# Substitutions in an antibody Fv against an FeS cluster biogenesis protein

The target was an FeS cluster biogenesis domain-containing protein from Candidatus Yanofskybacteria.

Target sequence: MATLVGEIKGINNPELTIEVTGQAAEEIVKILYKNSARGLRIAVKGGGCSGMEYVIQLENGPHPTDTIFSGQIIIRDHVETYTIVIDPKSSAYVKGLQIDWEISNLSPRLVFKNPNARSSCSCGLSFDPKVKT

Starting Fv, with heavy (H:) and light (L:) chains each numbered sequentially: VH: DVQLQESGPSLVKPSQTLSLTCSVTGDDPYGAAISWIRKFPGNRLEYMGYVNDDGNAGYNPSLKSRISITRDTSKNQYYLDLNSVTTEDTATYYCANSGLMYWGQGTLVTVSA VL: DIVLTQSPATLSVTPGNSVSLSCRASQSIINMLHWYQQKSHESPRLLIKYAKHLESGIPSRFRGRGRGTRFRLSINSVETEDFGMYFCQQALYNPATFGGGTKLEIK

Modelled complex:
């Protein structure tokens, strides 16, 4: 099965680019289907391992000012599209961000690698049932 | 491949609870979340809600006060309960997998006094 | 909720001719639009995901296009098995919503 990995440009902000590995894309699609969700919101807050922390939420409808990334992956010969949504304040901190999936003894999780940081930052997926459209 | 089949009564009286079962067999490559959709006379389709394998559910706000979607993992069955029905709830009811790729055959439920 | 407006409501066609069905969204849904076919006494069948992606087993005479608010489903050289209802569905906003459908019937 071919796994597509590469840069994804913001649909309404094409100078902003992220990279999503094939493994991460597959797990994102599974999370979205499991929760009947439309996309995954990623935000940056202070206090993470490089002074900033990535927070993940289910997205039920982006706002007009959000940057939207539309990625594509093939899973078992089915083409799937997923969206990643980033608010304007967080977009300054995600330029060139790489999103990967890591299986470890502790737990599988999304890993966020920022090329402008001294070390990678890892966090588990969290779900907020109060995510609003 | 996944196969879904709806079952339950075809006639329900107003003010009663409509209860339907979705029986699921086969393999779903994206996980085991099941959605309910209904088609009214006149061909209008309405997404009702879902329940996933953790037991978490989400509902169309238009139905939130009246709807409950649950599951029984030991029987691989999923249940729709719609309370306080009126004749406007007459429709064909479908269950479907995540992504709405595979649908059951549908069951017509008529709400009539 | 996102309103999807399908036109025409009914489309009469002689087999062998080509047709195009329209779906318009009340606001941008990017490419998050799916097309379904439903024949009499059958359940909906997914034809196209994400505006243009043909599902496995769907004949290549079906083609989807569009982005934003305007989408079309084309059927090149309609066959007798193609008659029935066609629905679009948006997958960007909750709740998921469907168009009112286009009935494709024999002329």
């Amino acid at each position: 099965m071919a796994t597509l990995v590469g840069e994804i440009k913001g649909i309404n902000n094409p100078e902003l680019t992220i990279e999503v590995t094939g493994q991460a894309a597959e797990e994102i699609v599974k999370i979205l289907y499991k929760n009947s969700a439309r996309g995954l919101r990623i935000a940056v807050k202070g206090g993470g391992c490089s002074g900033m922390e990535y927070v993940i939420q289910l997205e039920n409808g982006p706002h007009p000012t959000d940057t939207i990334f539309s990625g594509q992956i093939i899973i078992r010969d089915h083409v799937e599209t997923y969206t990643i949504v980033i608010d304007p304040k967080s977009s300054a901190y995600v330029k060139g961000l790489q999103i990967d999936w890591e299986i470890s003894n502790l737990s599988p999780r999304l890993v966020f690698k920022n090329p402008n940081a001294r070390s990678s930052c890892s966090c588990g997926l969290s779900f907020d049932p109060k995510v609003k459209t | 491949d996944v196969q879904l089949q709806e079952s339950g009564p075809s006639l329900v009286k107003p003010s009663q609870t409509l209860s339907l079962t979705c029986s699921v067999t086969g393999d779903d490559p994206y996980g085991a979340a099941i959605s309910w959709i209904r088609k009214f006379p006149g061909n209008r389709l309405e997404y009702m809600g879902y329940v996933n394998d953790d037991g978490n559910a989400g509902y169309n706000p238009s139905l939130k006060s009246r709807i409950s979607i649950t599951r029984d993992t030991s029987k691989n069955q999923y249940y729709l309960d719609l309370n306080s029905v009126t004749t406007e709830d007459t429709a064909t009811y479908y269950c479907a997998n995540s992504g709405l790729m595979y649908w059951g055959q549908g069951t017509l439920v008529t709400v009539s006094a | 909720d996102i309103v999807l407006t399908q036109s025409p409501a009914t489309l009469s066609v002689t087999p062998g001719n080509s047709v195009s069905l329209s779906c318009r969204a009340s606001q941008s849904i990017i490419n998050m639009l799916h097309w379904y076919q439903q024949k009499s006494h059958e359940s909906p069948r997914l034809l196209i995901k994400y505006a243009k992606h043909l599902e496995s087993g769907i004949p290549s005479r079906f083609r989807g296009r569009g982005r934003g608010t305007r989408f079309r489903l084309s059927i090149n050289s309609v066959e007798t098995e193609d008659f029935g209802m066609y629905f679009c569905q948006q997958a960007l906003y909750n709740p998921a919503t469907f168009g009112g459908g286009t009935k494709l019937e024999i002329k």

All structures and binding effects described here were computed, and none was measured.

## The heavy-chain CDR-H1 and CDR-H2 loops

The first substitution, H:Y50L, was predicted to compromise binding severely. In CDR-H2, H:Tyr50 had rested against target Asn35 and Ser36 and hydrogen-bonded to the Asn35 backbone. The leucine variant could not be placed reliably on the target, perhaps because a shorter, branched side chain could not replace the broad face of the ring. The starting design remained the incumbent.

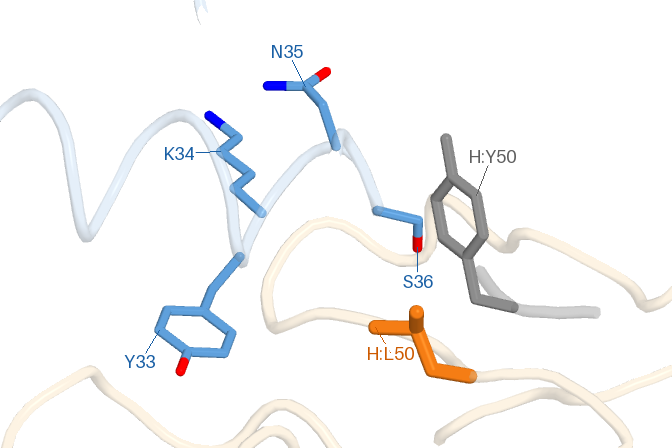
H:Y50L, with the old side chain in gray, the new one in orange, and target Tyr33, Lys34, Asn35 and Ser36 in blue. Each close-up shows one of several predicted models, with close polar atoms joined by dashes; some don't hold up in repeat predictions, and the text doesn't count them.

The predicted affinity with H:S35L trailed far behind that of the incumbent. H:Ser35, in CDR-H1, had only grazed target Ser36, yet leucine there left no dependable model of the complex. That faint contact did not explain the loss, although the larger side chain may simply have lacked room.

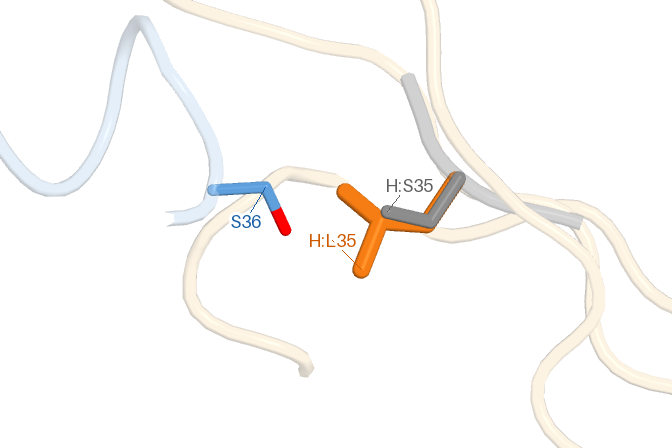
H:S35L laid onto the earlier design's pose, beside target Ser36.

Following H:P29F, modelled binding was enhanced, and the variant became the incumbent. H:Pro29 in CDR-H1 had touched only target Arg76, whereas phenylalanine also reached Lys30 and Ile75, plausibly covering more nonpolar surface.

Neighboring contacts shifted too. H:Tyr30 gained target Lys30, and H:Asn52 gained packing and a backbone hydrogen bond at target Asn35, while H:Tyr50 lost its hold on that residue and H:Ala33 left target Lys34. The benefit could have come from the ring or from this rearrangement.

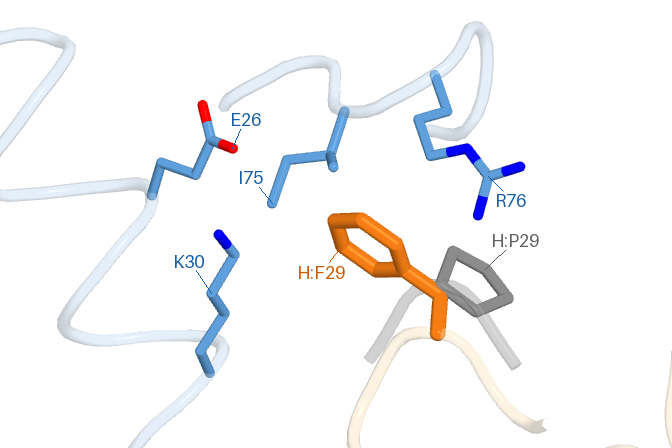
H:P29F with target Glu26, Lys30, Ile75 and Arg76.

## The CDR3 loops around target Arg38

L:L92T was computed to be strongly unfavorable for binding. In CDR-L3, L:Leu92 had lain against target Pro62, a natural pairing of nonpolar side chains. Threonine gave no trustworthy bound arrangement. Being shorter, more polar and branched near the backbone, it may have lost that packing or disturbed the loop.

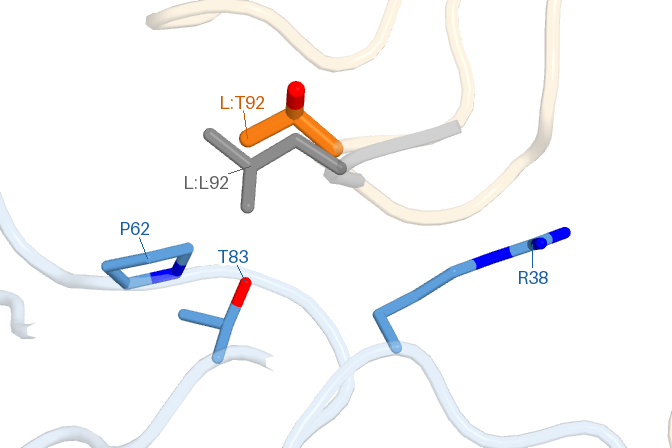
L:L92T superimposed on the earlier design's pose, with target Arg38, Pro62 and Thr83.

Relative to the incumbent, H:S98W strengthened the predicted association and was carried forward. H:Ser98 in CDR-H3 had hydrogen-bonded to the backbone of target Tyr33. Tryptophan gave up that bond but spread across Tyr33, Ser36, Ala37 and Arg38, suggesting that broad packing was worth more here.

Elsewhere, L:Lys49, L:Tyr93 and L:Asn94 gained hydrogen bonds to the target backbone at Val79, Pro62 and Ser36, respectively. H:Asn52 lost its bonds to target Asn35 and Ser36, and L:Tyr50 its bond to target Tyr33.

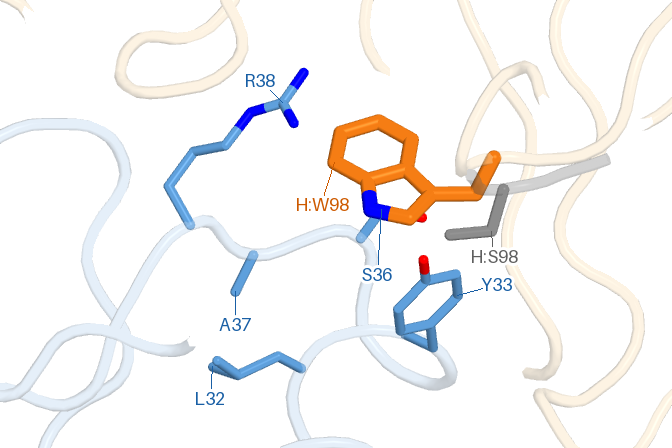
H:S98W with target Leu32, Tyr33, Ser36, Ala37 and Arg38.

## The CDR1 loops and CDR-L3

L:M32K was expected to improve binding, and it joined the incumbent. L:Met32 in CDR-L1 had leaned on target Thr81, while lysine hydrogen-bonded to both Ser70 and Thr81. Its long chain ends in an amino group, which probably suited these hydroxyl-bearing strand residues better than methionine did. The backbone of L:Tyr93 also gained a hydrogen bond to target Arg38.

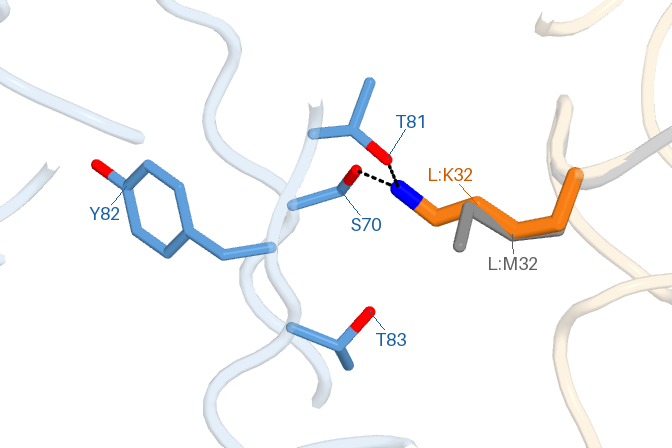
L:M32K with target Ser70, Thr81, Tyr82 and Thr83.

The computed affinity with H:F29W roughly equalled that of the incumbent, so phenylalanine stayed. By this stage H:Phe29 contacted only target Arg76. Tryptophan added Glu26, Val29, Lys30 and Ile75, but neighboring H:Tyr30 lost its own contact with Ile75. The wider footprint brought no evident benefit, possibly because the larger ring partly took over surface that was already covered.

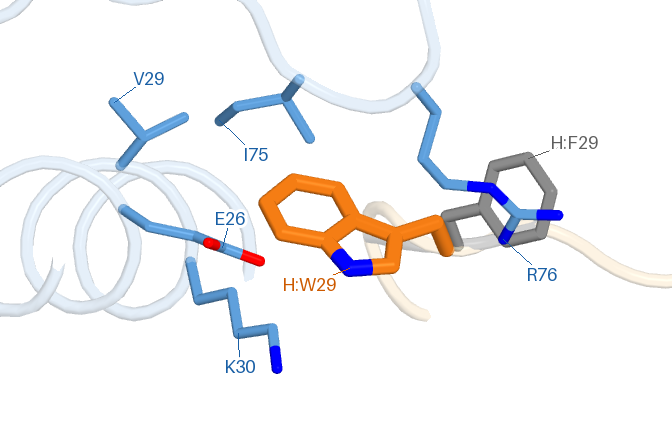
H:F29W with target Glu26, Val29, Lys30, Ile75 and Arg76.

Following L:Y93N, predicted binding was sharply reduced. L:Tyr93 in CDR-L3 had covered target Gly61 and Pro62, hydrogen-bonded to the Pro62 backbone, and used its own backbone to engage Arg38. No reliable complex emerged with asparagine. Since asparagine could in principle offer the same backbone bond, the likelier cause was the loss of the ring's reach and flat surface against the target loop.

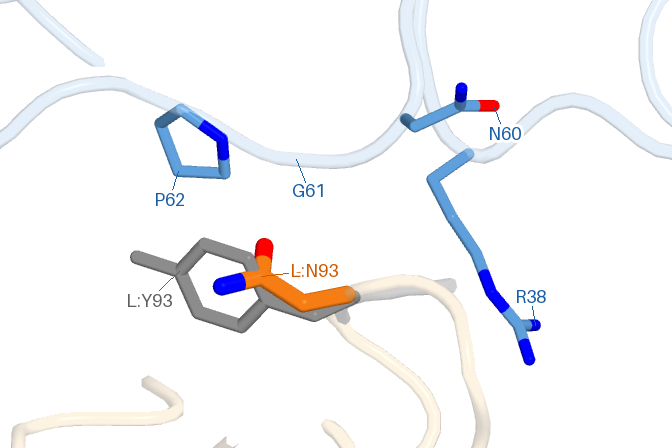
L:Y93N laid onto the earlier design's pose, with target Arg38, Asn60, Gly61 and Pro62.

The reversion H:F29P had essentially no effect on modelled binding, and the incumbent kept phenylalanine. Both residues touched only target Arg76. Phenylalanine's earlier advantage was therefore no longer apparent in a design carrying H:S98W/L:M32K, which suggested that the value of a substitution could depend on the rest of the interface.

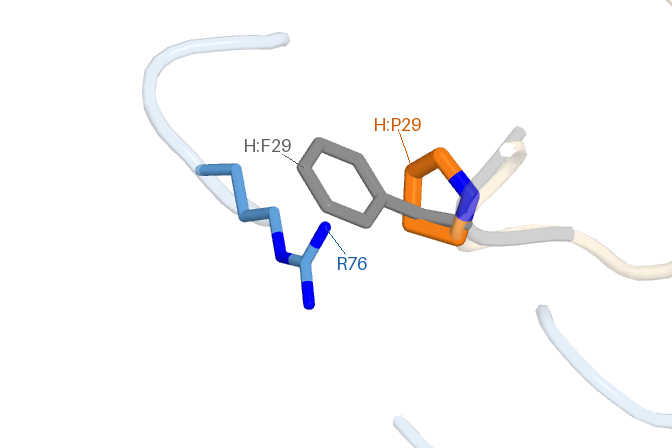
H:F29P beside target Arg76.

## The light chain along the target strands

Compared with the incumbent, L:K32S greatly weakened the predicted association. L:Lys32 had bonded to target Ser70 and Thr81, but serine made no lasting contact. Although L:Asn31 picked up a bond to Ser70, L:Tyr50 lost its packing on target Val79, and L:Tyr93 and L:Asn94 lost bonds to target Arg38 and Ser36, respectively. Taken with the methionine result, this implied that the position needed both length and a polar tip.

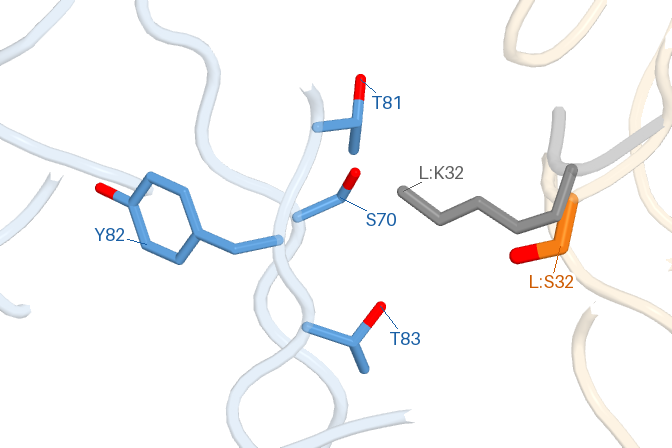
L:K32S with target Ser70, Thr81, Tyr82 and Thr83.

L:Y50E was predicted to compromise binding. In CDR-L2, L:Tyr50 had lain along target Val79, Glu80 and Thr81 and hydrogen-bonded to Glu80. Glutamate engaged only Thr81, through packing and a hydrogen bond. Losing the ring probably mattered, and a negative charge near Glu80 may have added to the cost.

L:Lys32 also lost its bond to target Thr81, and the backbones of L:Ala91 and L:Tyr93 released target Arg38. New contacts evidently did not compensate: H:Asp27 formed a salt bridge with target Arg76, H:Met101 met target His78, and L:Asn31 bonded to target Ser70.

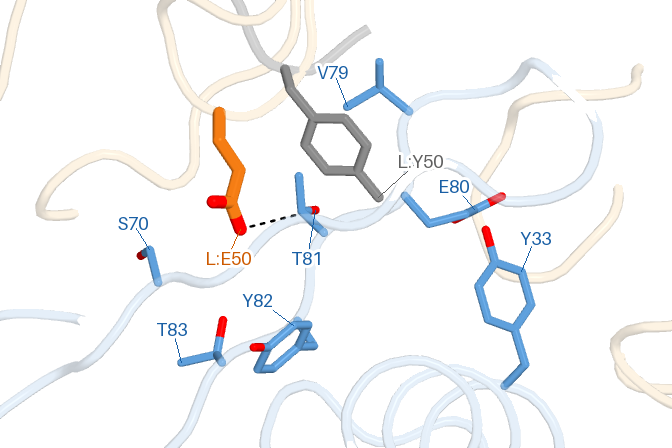
L:Y50E with target Tyr33, Ser70 and Val79 through Thr83.

## The surface around target Tyr33 and Arg38

The modelled affinity with H:W98G fell below that of the incumbent. H:Trp98 had covered target Tyr33, Ser36 and Arg38, whereas glycine scarcely reached Tyr33. L:Ala91 and L:Tyr93 lost their backbone bonds to Arg38, and H:Asn52 moved off target Asn35. H:Ala33, H:Tyr47 and H:Tyr50 gained contacts along target Lys34 to Ser36, without making up the difference. Like the comparison with serine, this pointed to a preference for a large packing surface.

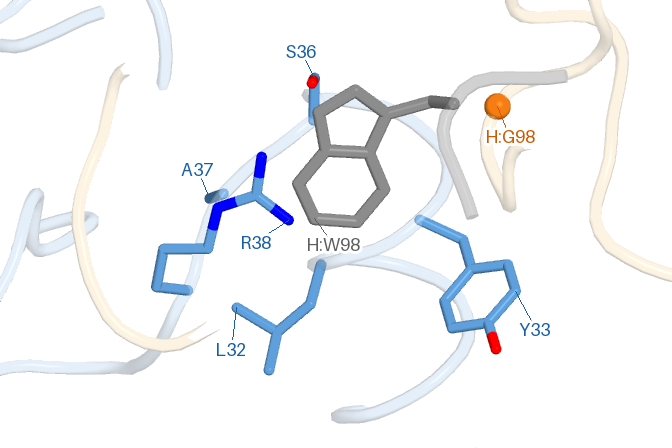
H:W98G with target Leu32, Tyr33, Ser36, Ala37 and Arg38.

Following L:A91S, computed binding was essentially unaltered, and alanine was retained. This CDR-L3 residue hydrogen-bonded to target Arg38 through its backbone both before and after, which probably explained why another small side chain was tolerated. L:Tyr93 lost its backbone bond to Arg38 at no apparent cost.

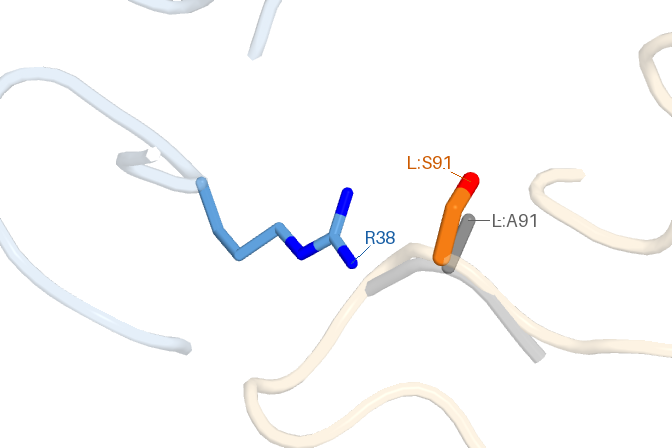
L:A91S beside target Arg38.

The prediction for L:Y50R was strongly unfavorable. Tyrosine had fitted along target Val79 to Thr81, but the arginine variant had no well-defined position on the target. A positive charge might have seemed a good partner for target Glu80. Yet both charged replacements fared worse than tyrosine, suggesting that its ring and hydroxyl counted for more than charge pairing.

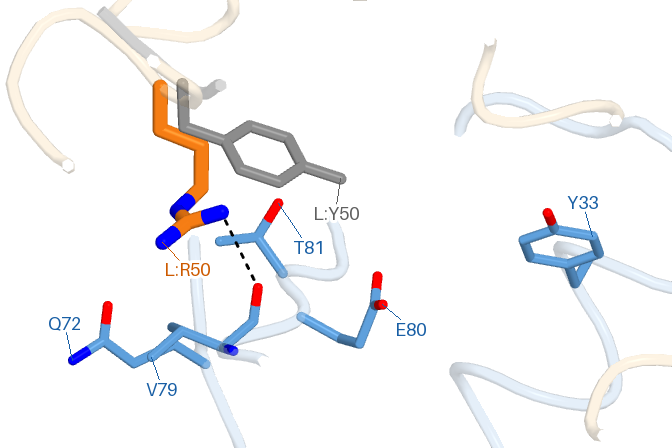
L:Y50R with target Tyr33, Gln72, Val79, Glu80 and Thr81.

Relative to the incumbent, H:M101V did not appreciably alter the predicted association, so methionine stayed. H:Met101 in CDR-H3 had touched target Tyr33, while the shorter valine made no persistent contact. That interaction appeared dispensable, perhaps because H:Tyr30 and H:Trp98 also covered Tyr33.

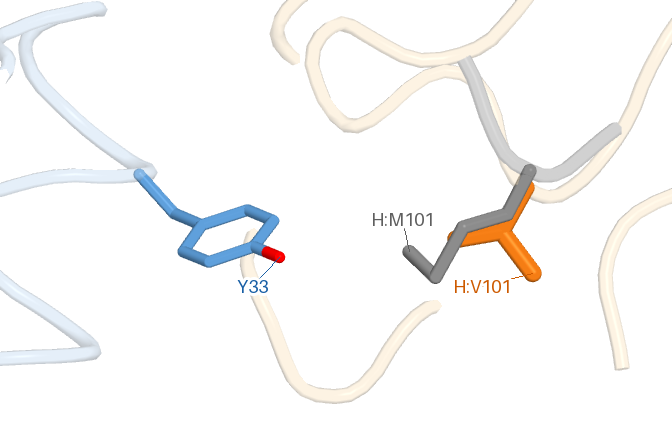
H:M101V beside target Tyr33.

L:N94T was expected to impair binding severely. L:Asn94 in CDR-L3 had packed against and hydrogen-bonded to target Arg38 and Asn60, bonded to the Ser36 backbone, and paired its own backbone with that of Asn60. Threonine yielded no credible bound structure. Although also polar, it probably could not reproduce the reach and geometry of an amide that donates and accepts hydrogen bonds through separate atoms.

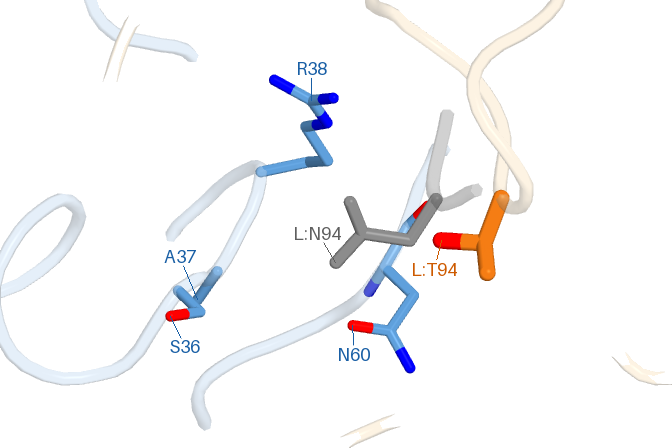
L:N94T superimposed on the earlier design's pose, with target Ser36, Ala37, Arg38 and Asn60.

## The whole interface

The best design overall carried H:P29F/H:S98W/L:M32K. It was predicted to bind far better than the starting Fv, and its interface was modelled with confidence.

Final sequence: VH: DVQLQESGPSLVKPSQTLSLTCSVTGDDFYGAAISWIRKFPGNRLEYMGYVNDDGNAGYNPSLKSRISITRDTSKNQYYLDLNSVTTEDTATYYCANWGLMYWGQGTLVTVSA VL: DIVLTQSPATLSVTPGNSVSLSCRASQSIINKLHWYQQKSHESPRLLIKYAKHLESGIPSRFRGRGRGTRFRLSINSVETEDFGMYFCQQALYNPATFGGGTKLEIK

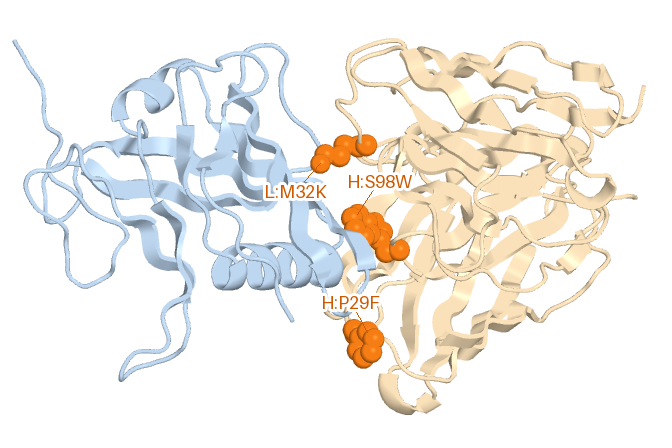
The final complex, with the target in pale blue, the binder in pale orange and the side chains changed from the start as orange spheres.

The predictions favored broad aromatic side chains at several sites: H:Trp98 over target Tyr33, Ser36 and Arg38, H:Tyr50 beside target Ser36, and L:Tyr50 along target Val79 to Thr81. The target loop at Gly61 and Pro62 was best served by the packing of L:Leu92 and L:Tyr93. At polar sites, the models preferred side chains of suitable reach and shape, namely L:Lys32 for target Ser70 and Thr81, and L:Asn94 for target Ser36, Arg38 and Asn60. H:Tyr30 packed around target Tyr33 and L:Lys49 formed a salt bridge with target Glu80, but neither was varied.

The predictions left some freedom in the final background, accepting proline or tryptophan for H:Phe29, valine for H:Met101 and serine for L:Ala91. They argued against shrinking the main packing residues, placing either charge at L:Tyr50, enlarging H:Ser35 to leucine, or replacing L:Lys32 or L:Asn94 with a short hydroxyl-bearing side chain.